Minibinder variants against a glutaredoxin domain-containing protein

The target was a eukaryotic glutaredoxin domain-containing protein.

Target sequence: MAAKYQTQVKELVSANPVMVFSKSWCPYCRQAKQTLDNENVEHTDLELDQIDVGDAIQSAIYELTSQRTVPAIFIGGNFVGGNSDLQALKRNGQLKALLQQAFP

Starting binder sequence: GKEFFEEIKEKVKSQLDYYFEQGINVEYLEKAFKNEDNFLDFVLQVMYEKYGYDEDLVYNYFEENPEDLKELFLKIKKRFKEKKREWKSR

Structure prediction before any mutation:
């Protein structure tokens, strides 16, 4: 069971240059999406609160990354972290380059 | 220990107050107070996203001290209801 959902997470992450595992009511998820929108990049969002297997997918994310909460953000197949981690990349000037590498 | 719990309590309380000062995130907060598991998720989010604490550090504290999670849940839920009443009166 756990391996099935870890595989699903890895497939989503590899298929989508910017992948955001999210909950639709979460203000940190909203802020992360706004930051990505302001960078004028496409991002794929999976709203875990809106799917039956959302809890299982969130558990798989924890197993893969050690992060328990949303947003869980992947750029170019690499785990970035949550909203505060995304904001840190923006503040230190690394976010644009990371996004450019994710969209050849 | 006890000092860590008091730190969590004050930071969670402060963040709840901030949400009301900013404008309420009612759906987020109502889901947080649905049960203790949702409340723990809320605490982990606040401590991690706002204050930079390792999620496992906070999670393991409450796994070892479930009575403290229950105490915090009841206290913060009460404050939420008080703040919600004040907000509706604006």
């Amino acid at each position: 069971m756990a391996a099935k959902y870890q595989t699903q997470v890895k497939e989503l992450v590899s298929a989508n240059p910017v992948m955001v595992f999210s909950k639709s009511w979460c203000p940190y998820c909203r802020q992360a999406k706004q930051t990505l929108d302001n960078e004028n990049v496409e991002h794929t969002d999976l709203e875990l609160d809106q799917i039956d297997v959302g809890d299982a997918i969130q558990s798989a994310i924890y197993e893969l990354t050690s992060q328990r909460t949303v947003p869980a953000i992947f750029i170019g197949g690499n785990f970035v972290g949550g909203n505060s981690d995304l904001q840190a990349l923006k503040r230190n000037g690394q976010l644009k380059a990371l996004l450019q590498q994710a969209f050849p | 220990g006890k000092e860590f719990f008091e730190e969590i309590k004050e930071k969670v309380k402060s963040q709840l107050d901030y949400y009301f000062e900013q404008g309420i995130n009612v759906e987020y907060l109502e889901k947080a107070f649905k049960n203790e598991d949702n409340f723990l998720d809320f605490v982990l989010q606040v401590m991690y996203e706002k204050y930079g604490y390792d999620e496992d550090l906070v999670y393991n504290y409450f796994e070892e001290n479930p009575e403290d999670l229950k105490e915090l849940f009841l206290k913060i839920k009460k404050r939420f209801k008080e703040k919600k009443r004040e907000w509706k009166s604006r």

Every structure and binding effect described here was computed rather than measured.

1. Binder Tyr28, on helix 2, lay against target Trp25 and Pro27. Tyr28 to Asn gave a better predicted binder, which became the working design. Asn28 kept only the Trp25 contact, so the ring was apparently unnecessary and may have crowded this spot.

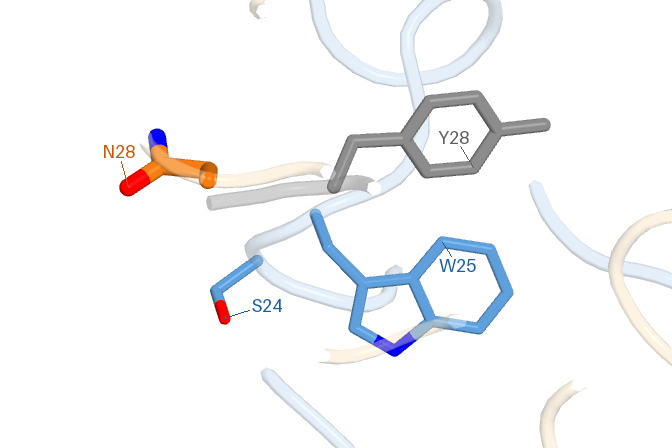
Binder Tyr28 to Asn near target Ser24 and Trp25, with the old binder overlaid on the new pose, the old side chain gray, the new one orange and target residues blue. The close-ups each come from a single predicted structure, whose polar contacts are dashed; a bond that most other predictions lack is treated as absent in the text.

2. Binder Lys31, also on helix 2 and touching target Trp25, was changed to Arg. The predicted outcome was a steep decline in binding, and Lys31 stayed. Arg31 still touched target Trp25 and added a hydrogen bond to Ser24 and a salt bridge to Asp49, contacts that do not explain the loss.

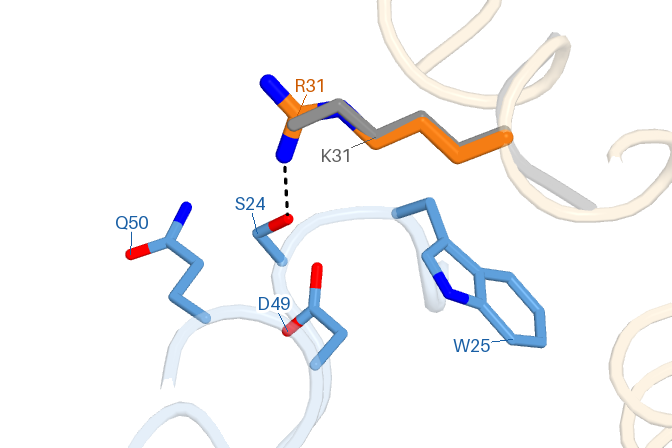
Binder Lys31 to Arg, with target Ser24, Trp25, Asp49 and Gln50.

3. On helix 3, binder Asp41 formed a salt bridge with target Lys23 and touched Trp25. Asp41 to Glu helped predicted binding and was carried forward. Glu41 kept both interactions, reached target Thr69, and hydrogen-bonded to Gln58 and the Val70 backbone. The extra methylene probably brought the carboxylate within range of these partners.

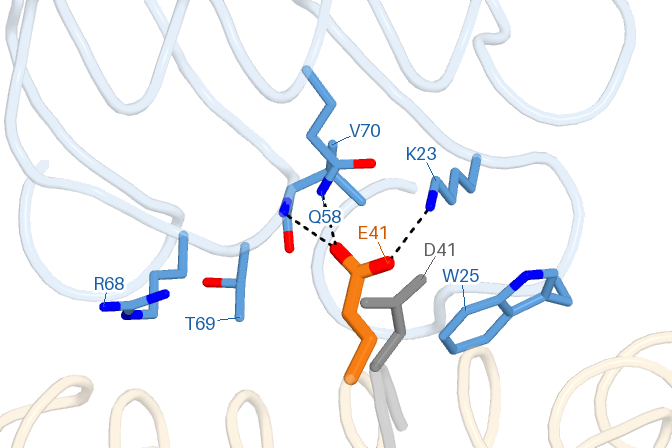
Binder Asp41 to Glu, with target Lys23, Trp25, Gln58, Thr69 and Val70.

4. Binder Glu49, on helix 3, rested against target Tyr28 and hydrogen-bonded to the Asn83 and Ser84 backbone and the Ser84 side chain. With Glu49 to Gln, the modelled association seemed to deteriorate, so Glu49 was retained. Gln49 made new contacts with target Thr69, Val70 and Pro71 but lost the bond to the Ser84 side chain. A carboxylate likely suits this site, where a target helix begins and exposes backbone NH groups.

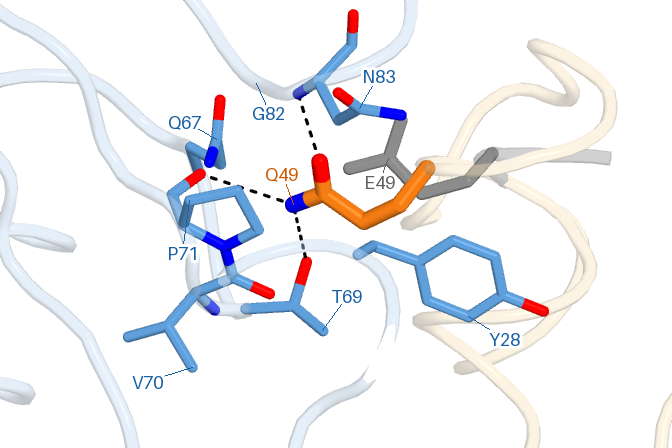
Binder Glu49 to Gln, with target Tyr28, Thr69, Val70, Pro71 and Asn83.

5. Binder Glu41 linked target Lys23, Gln58 and the Val70 backbone while lying against Trp25 and Thr69. Glu41 to Val yielded a mutant predicted to grip far less firmly than the working design, and it was dropped. Val41 touched only target Trp25, presumably lacking both the reach and the polarity for the rest.

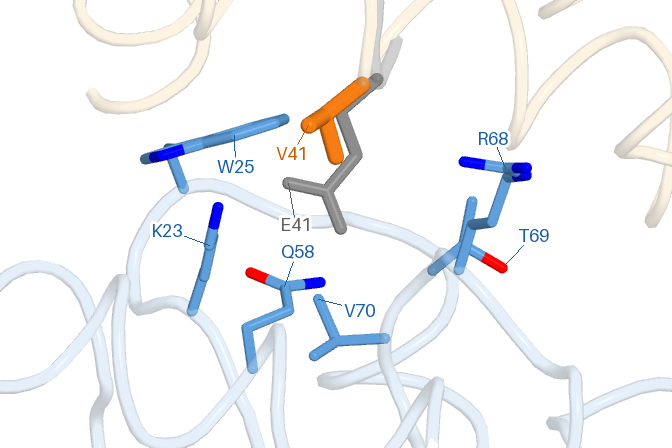
Binder Glu41 to Val, with target Lys23, Trp25, Gln58 and Val70.

6. Binder Tyr59, on helix 4, leaned on target Arg68. Relative to the working design, Tyr59 to Asp made a poorer predicted binder and was not kept. Asp59 formed a salt bridge with that arginine, but binder Leu44 lost contact with it. The charge pair may have been a poor trade for a broad aromatic surface.

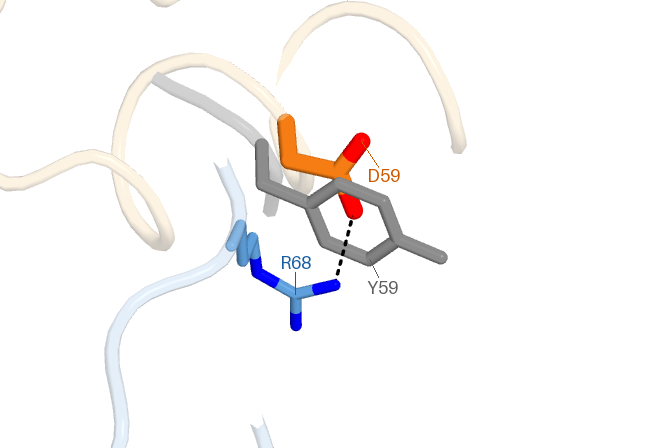
Binder Tyr59 to Asp, with target Arg68.

7. Binder Tyr19, on helix 1, touched target Pro27 in the working design. Tyr19 to Phe gave a better predicted binder and was adopted. Phe19 met both target Pro27 and Tyr28, and the binder loop gained contacts through Ile24 and Asn25. Removing the hydroxyl plausibly suited this largely nonpolar patch.

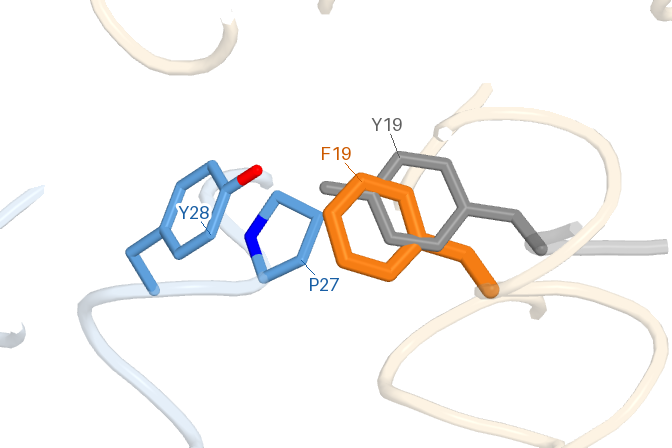
Binder Tyr19 to Phe, with target Pro27 and Tyr28.

8. Binder Ala32, on helix 2 against target Trp25, was changed to Leu. The computed outcome was essentially no change in binding, and Ala32 remained. Leu32 touched the same tryptophan, suggesting room for a larger side chain but little reward for it.

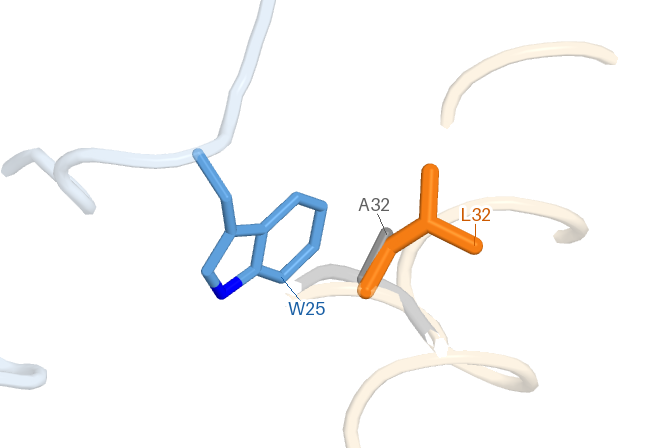
Binder Ala32 to Leu, with target Trp25.

9. Binder Ile24, in the loop after helix 1, contacted target Pro27 and Gln31. Ile24 to Leu neither helped nor hurt predicted binding and was not adopted. Leu24 also reached target Arg30, while binder Asn38 and Phe42 lost contact with target Trp25 and Pro27, respectively. These shifts may have offset one another.

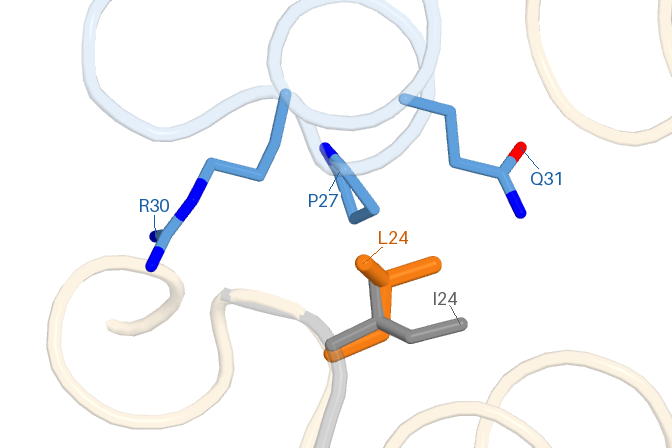
Binder Ile24 to Leu, with target Pro27, Arg30 and Gln31.

10. Binder Phe19 sat against target Pro27 and Tyr28. With Phe19 to Ile, the modelled association seemed to hold, and the working design kept Phe. Ile19 touched only target Pro27, while binder Gln15 gained a hydrogen bond to target Tyr28. Nonpolar character therefore seemed more relevant here than an aromatic ring.

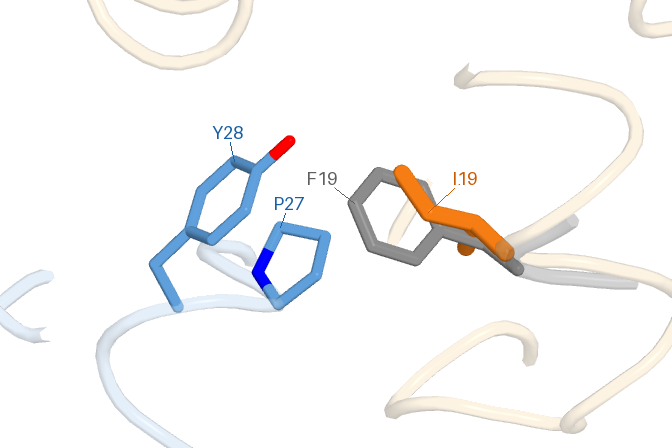
Binder Phe19 to Ile, with target Pro27 and Tyr28.

11. Binder Ala32 touched only target Trp25. Ala32 to Trp yielded a mutant expected to hold the target far less firmly, and it was discarded. Trp32 spread across target Trp25, Cys26 and Pro27, but binder Ile24 lost its packing and Asn25 its hydrogen bond to the target Ser24 backbone. The indole probably exceeded the space that had accommodated Leu and displaced the binder loop.

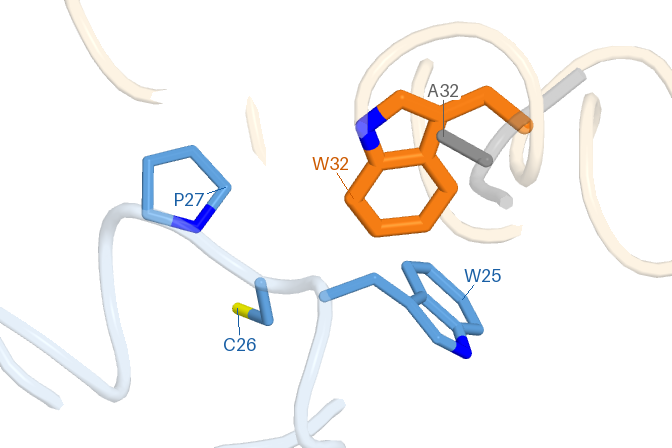
Binder Ala32 to Trp, with target Trp25, Cys26 and Pro27.

12. Binder Glu49 touched target Tyr28 and Gly82 and hydrogen-bonded to Asn83 and Ser84. Compared with the working design, Glu49 to Ser made a poorer predicted binder and was set aside. Ser49 retained only the contact with target Tyr28, apparently being too short to reach the start of the target helix.

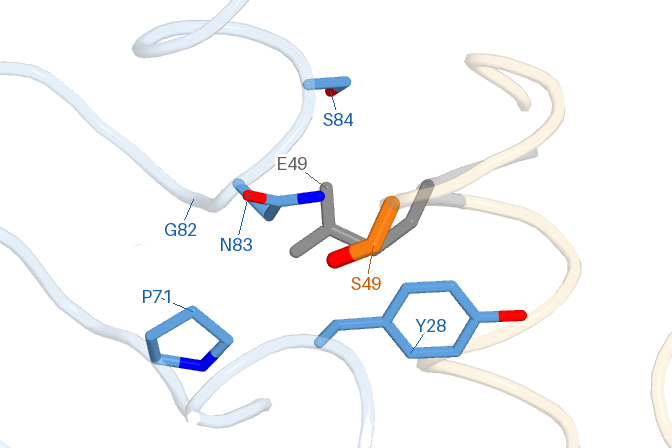
Binder Glu49 to Ser, with target Tyr28, Gly82, Asn83 and Ser84.

13. Binder Glu41 combined packing with polar bonds to target Lys23, Gln58 and Val70. Glu41 to Leu gave a worse predicted binder, so Glu stayed. Leu41 preserved the packing against target Lys23, Trp25 and Thr69 but made no salt bridge or hydrogen bonds. The loss was milder than with Val, suggesting that reach and the carboxylate both contributed.

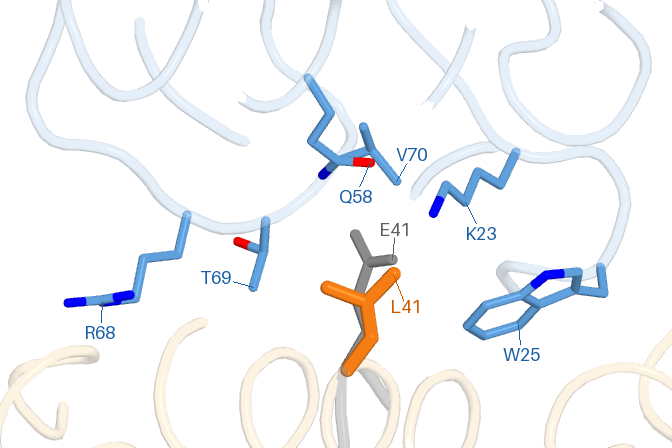
Binder Glu41 to Leu, with target Lys23, Trp25, Gln58 and Thr69.

14. Binder Gln45, on helix 3, lay among target Trp25, Cys26, Tyr28 and Thr69 and hydrogen-bonded to the Val70 backbone. The substitution was Gln45 to His, and the predicted outcome was a large decline, leaving Gln in place. His45 kept that hydrogen bond but lost target Thr69, and binder Ile24 and Asn25 lost contacts too. The rigid ring may have fitted this enclosed site poorly and shifted the binder.

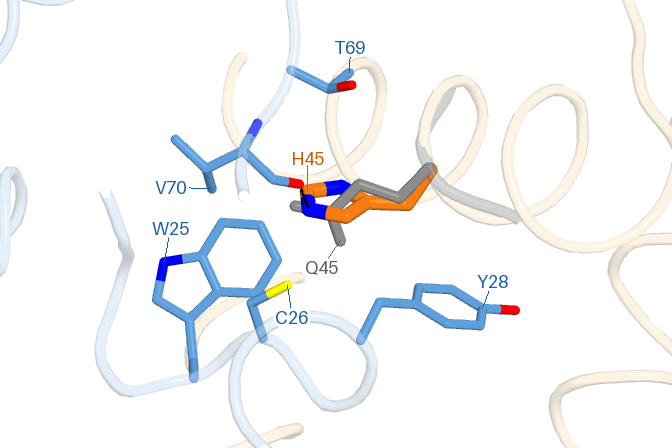
Binder Gln45 to His, with target Trp25, Cys26, Tyr28, Thr69 and Val70.

15. Binder Leu44, on helix 3, rested on target Arg68 and Thr69. Leu44 to Gly neither helped nor hurt computed binding and was not carried forward. Gly44 only grazed target Thr69, but binder Glu55 and Tyr59 made new contacts with that threonine, perhaps compensating for the missing side chain.

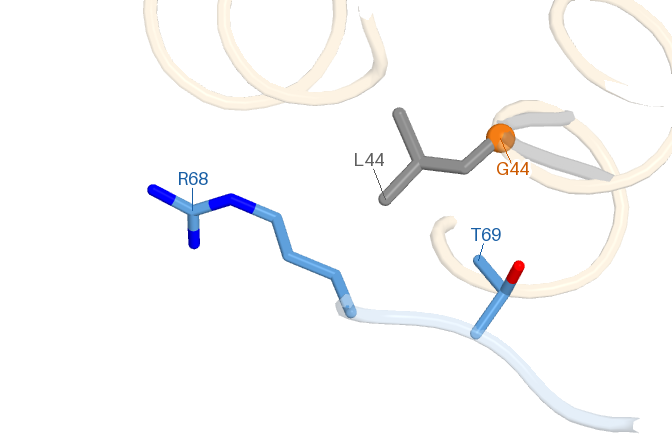
Binder Leu44 to Gly, with target Arg68 and Thr69.

16. Binder Glu49, still hydrogen-bonded to target Asn83 and Ser84, was again changed to Gln, now with binder Phe19 present. The modelled association seemed to weaken, and Glu was retained. As before, Gln49 bonded to target Thr69 and nearby backbone groups but not to the Ser84 side chain. The repeat supported a preference for the charged group over a neutral one of similar shape.

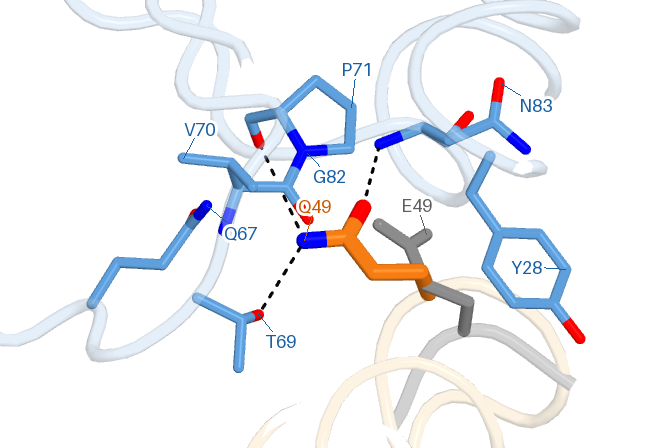
Binder Glu49 to Gln, with target Tyr28, Thr69, Val70, Gly82 and Asn83.

17. Binder Ala32 presented its methyl group to target Trp25. Ala32 to Val yielded a mutant predicted to grip about as firmly as the working design, which stayed unchanged. Val32 touched the same tryptophan, consistent with a site that accepts modest aliphatic side chains.

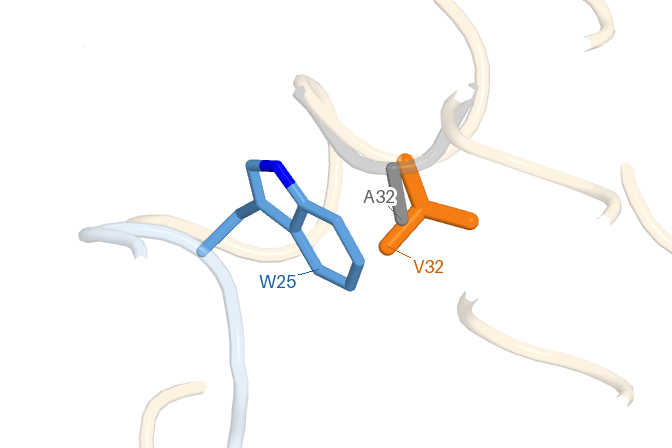
Binder Ala32 to Val, with target Trp25.

The best design overall was mutant 7, which combined Tyr28 to Asn, Asp41 to Glu and Tyr19 to Phe. It was predicted to bind far better than the starting binder, and its interface was modelled with confidence.

Final binder sequence: GKEFFEEIKEKVKSQLDYFFEQGINVENLEKAFKNEDNFLEFVLQVMYEKYGYDEDLVYNYFEENPEDLKELFLKIKKRFKEKKREWKSR

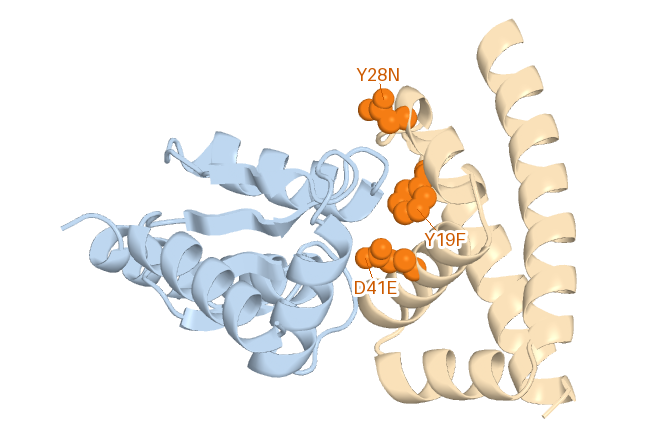
The whole final complex, with the target pale blue, the binder pale orange and the side chains that differ from the start as orange spheres.

The predictions favored an interface carried by polar side chains on binder helix 3. Glu41 reached target Lys23, Gln58 and the Val70 backbone, Gln45 fitted beside target Cys26 and Thr69, and Glu49 met the start of the target helix at Asn83 and Ser84. Shorter or uncharged alternatives to either glutamate fared worse, and His in place of Gln45 far worse.

Around target Trp25, Pro27 and Tyr28, the predictions favored nonpolar Phe or Ile at binder position 19, Ile or Leu at 24, Asn over Tyr at 28, and Ala, Val or Leu at 32. They argued strongly against Arg in place of Lys31 and against Trp at 32. Beside target Arg68, they preferred Tyr to Asp at binder position 59, while the binder's Leu44 side chain appeared dispensable. A new salt bridge was not enough to improve predicted binding at either position 31 or 59.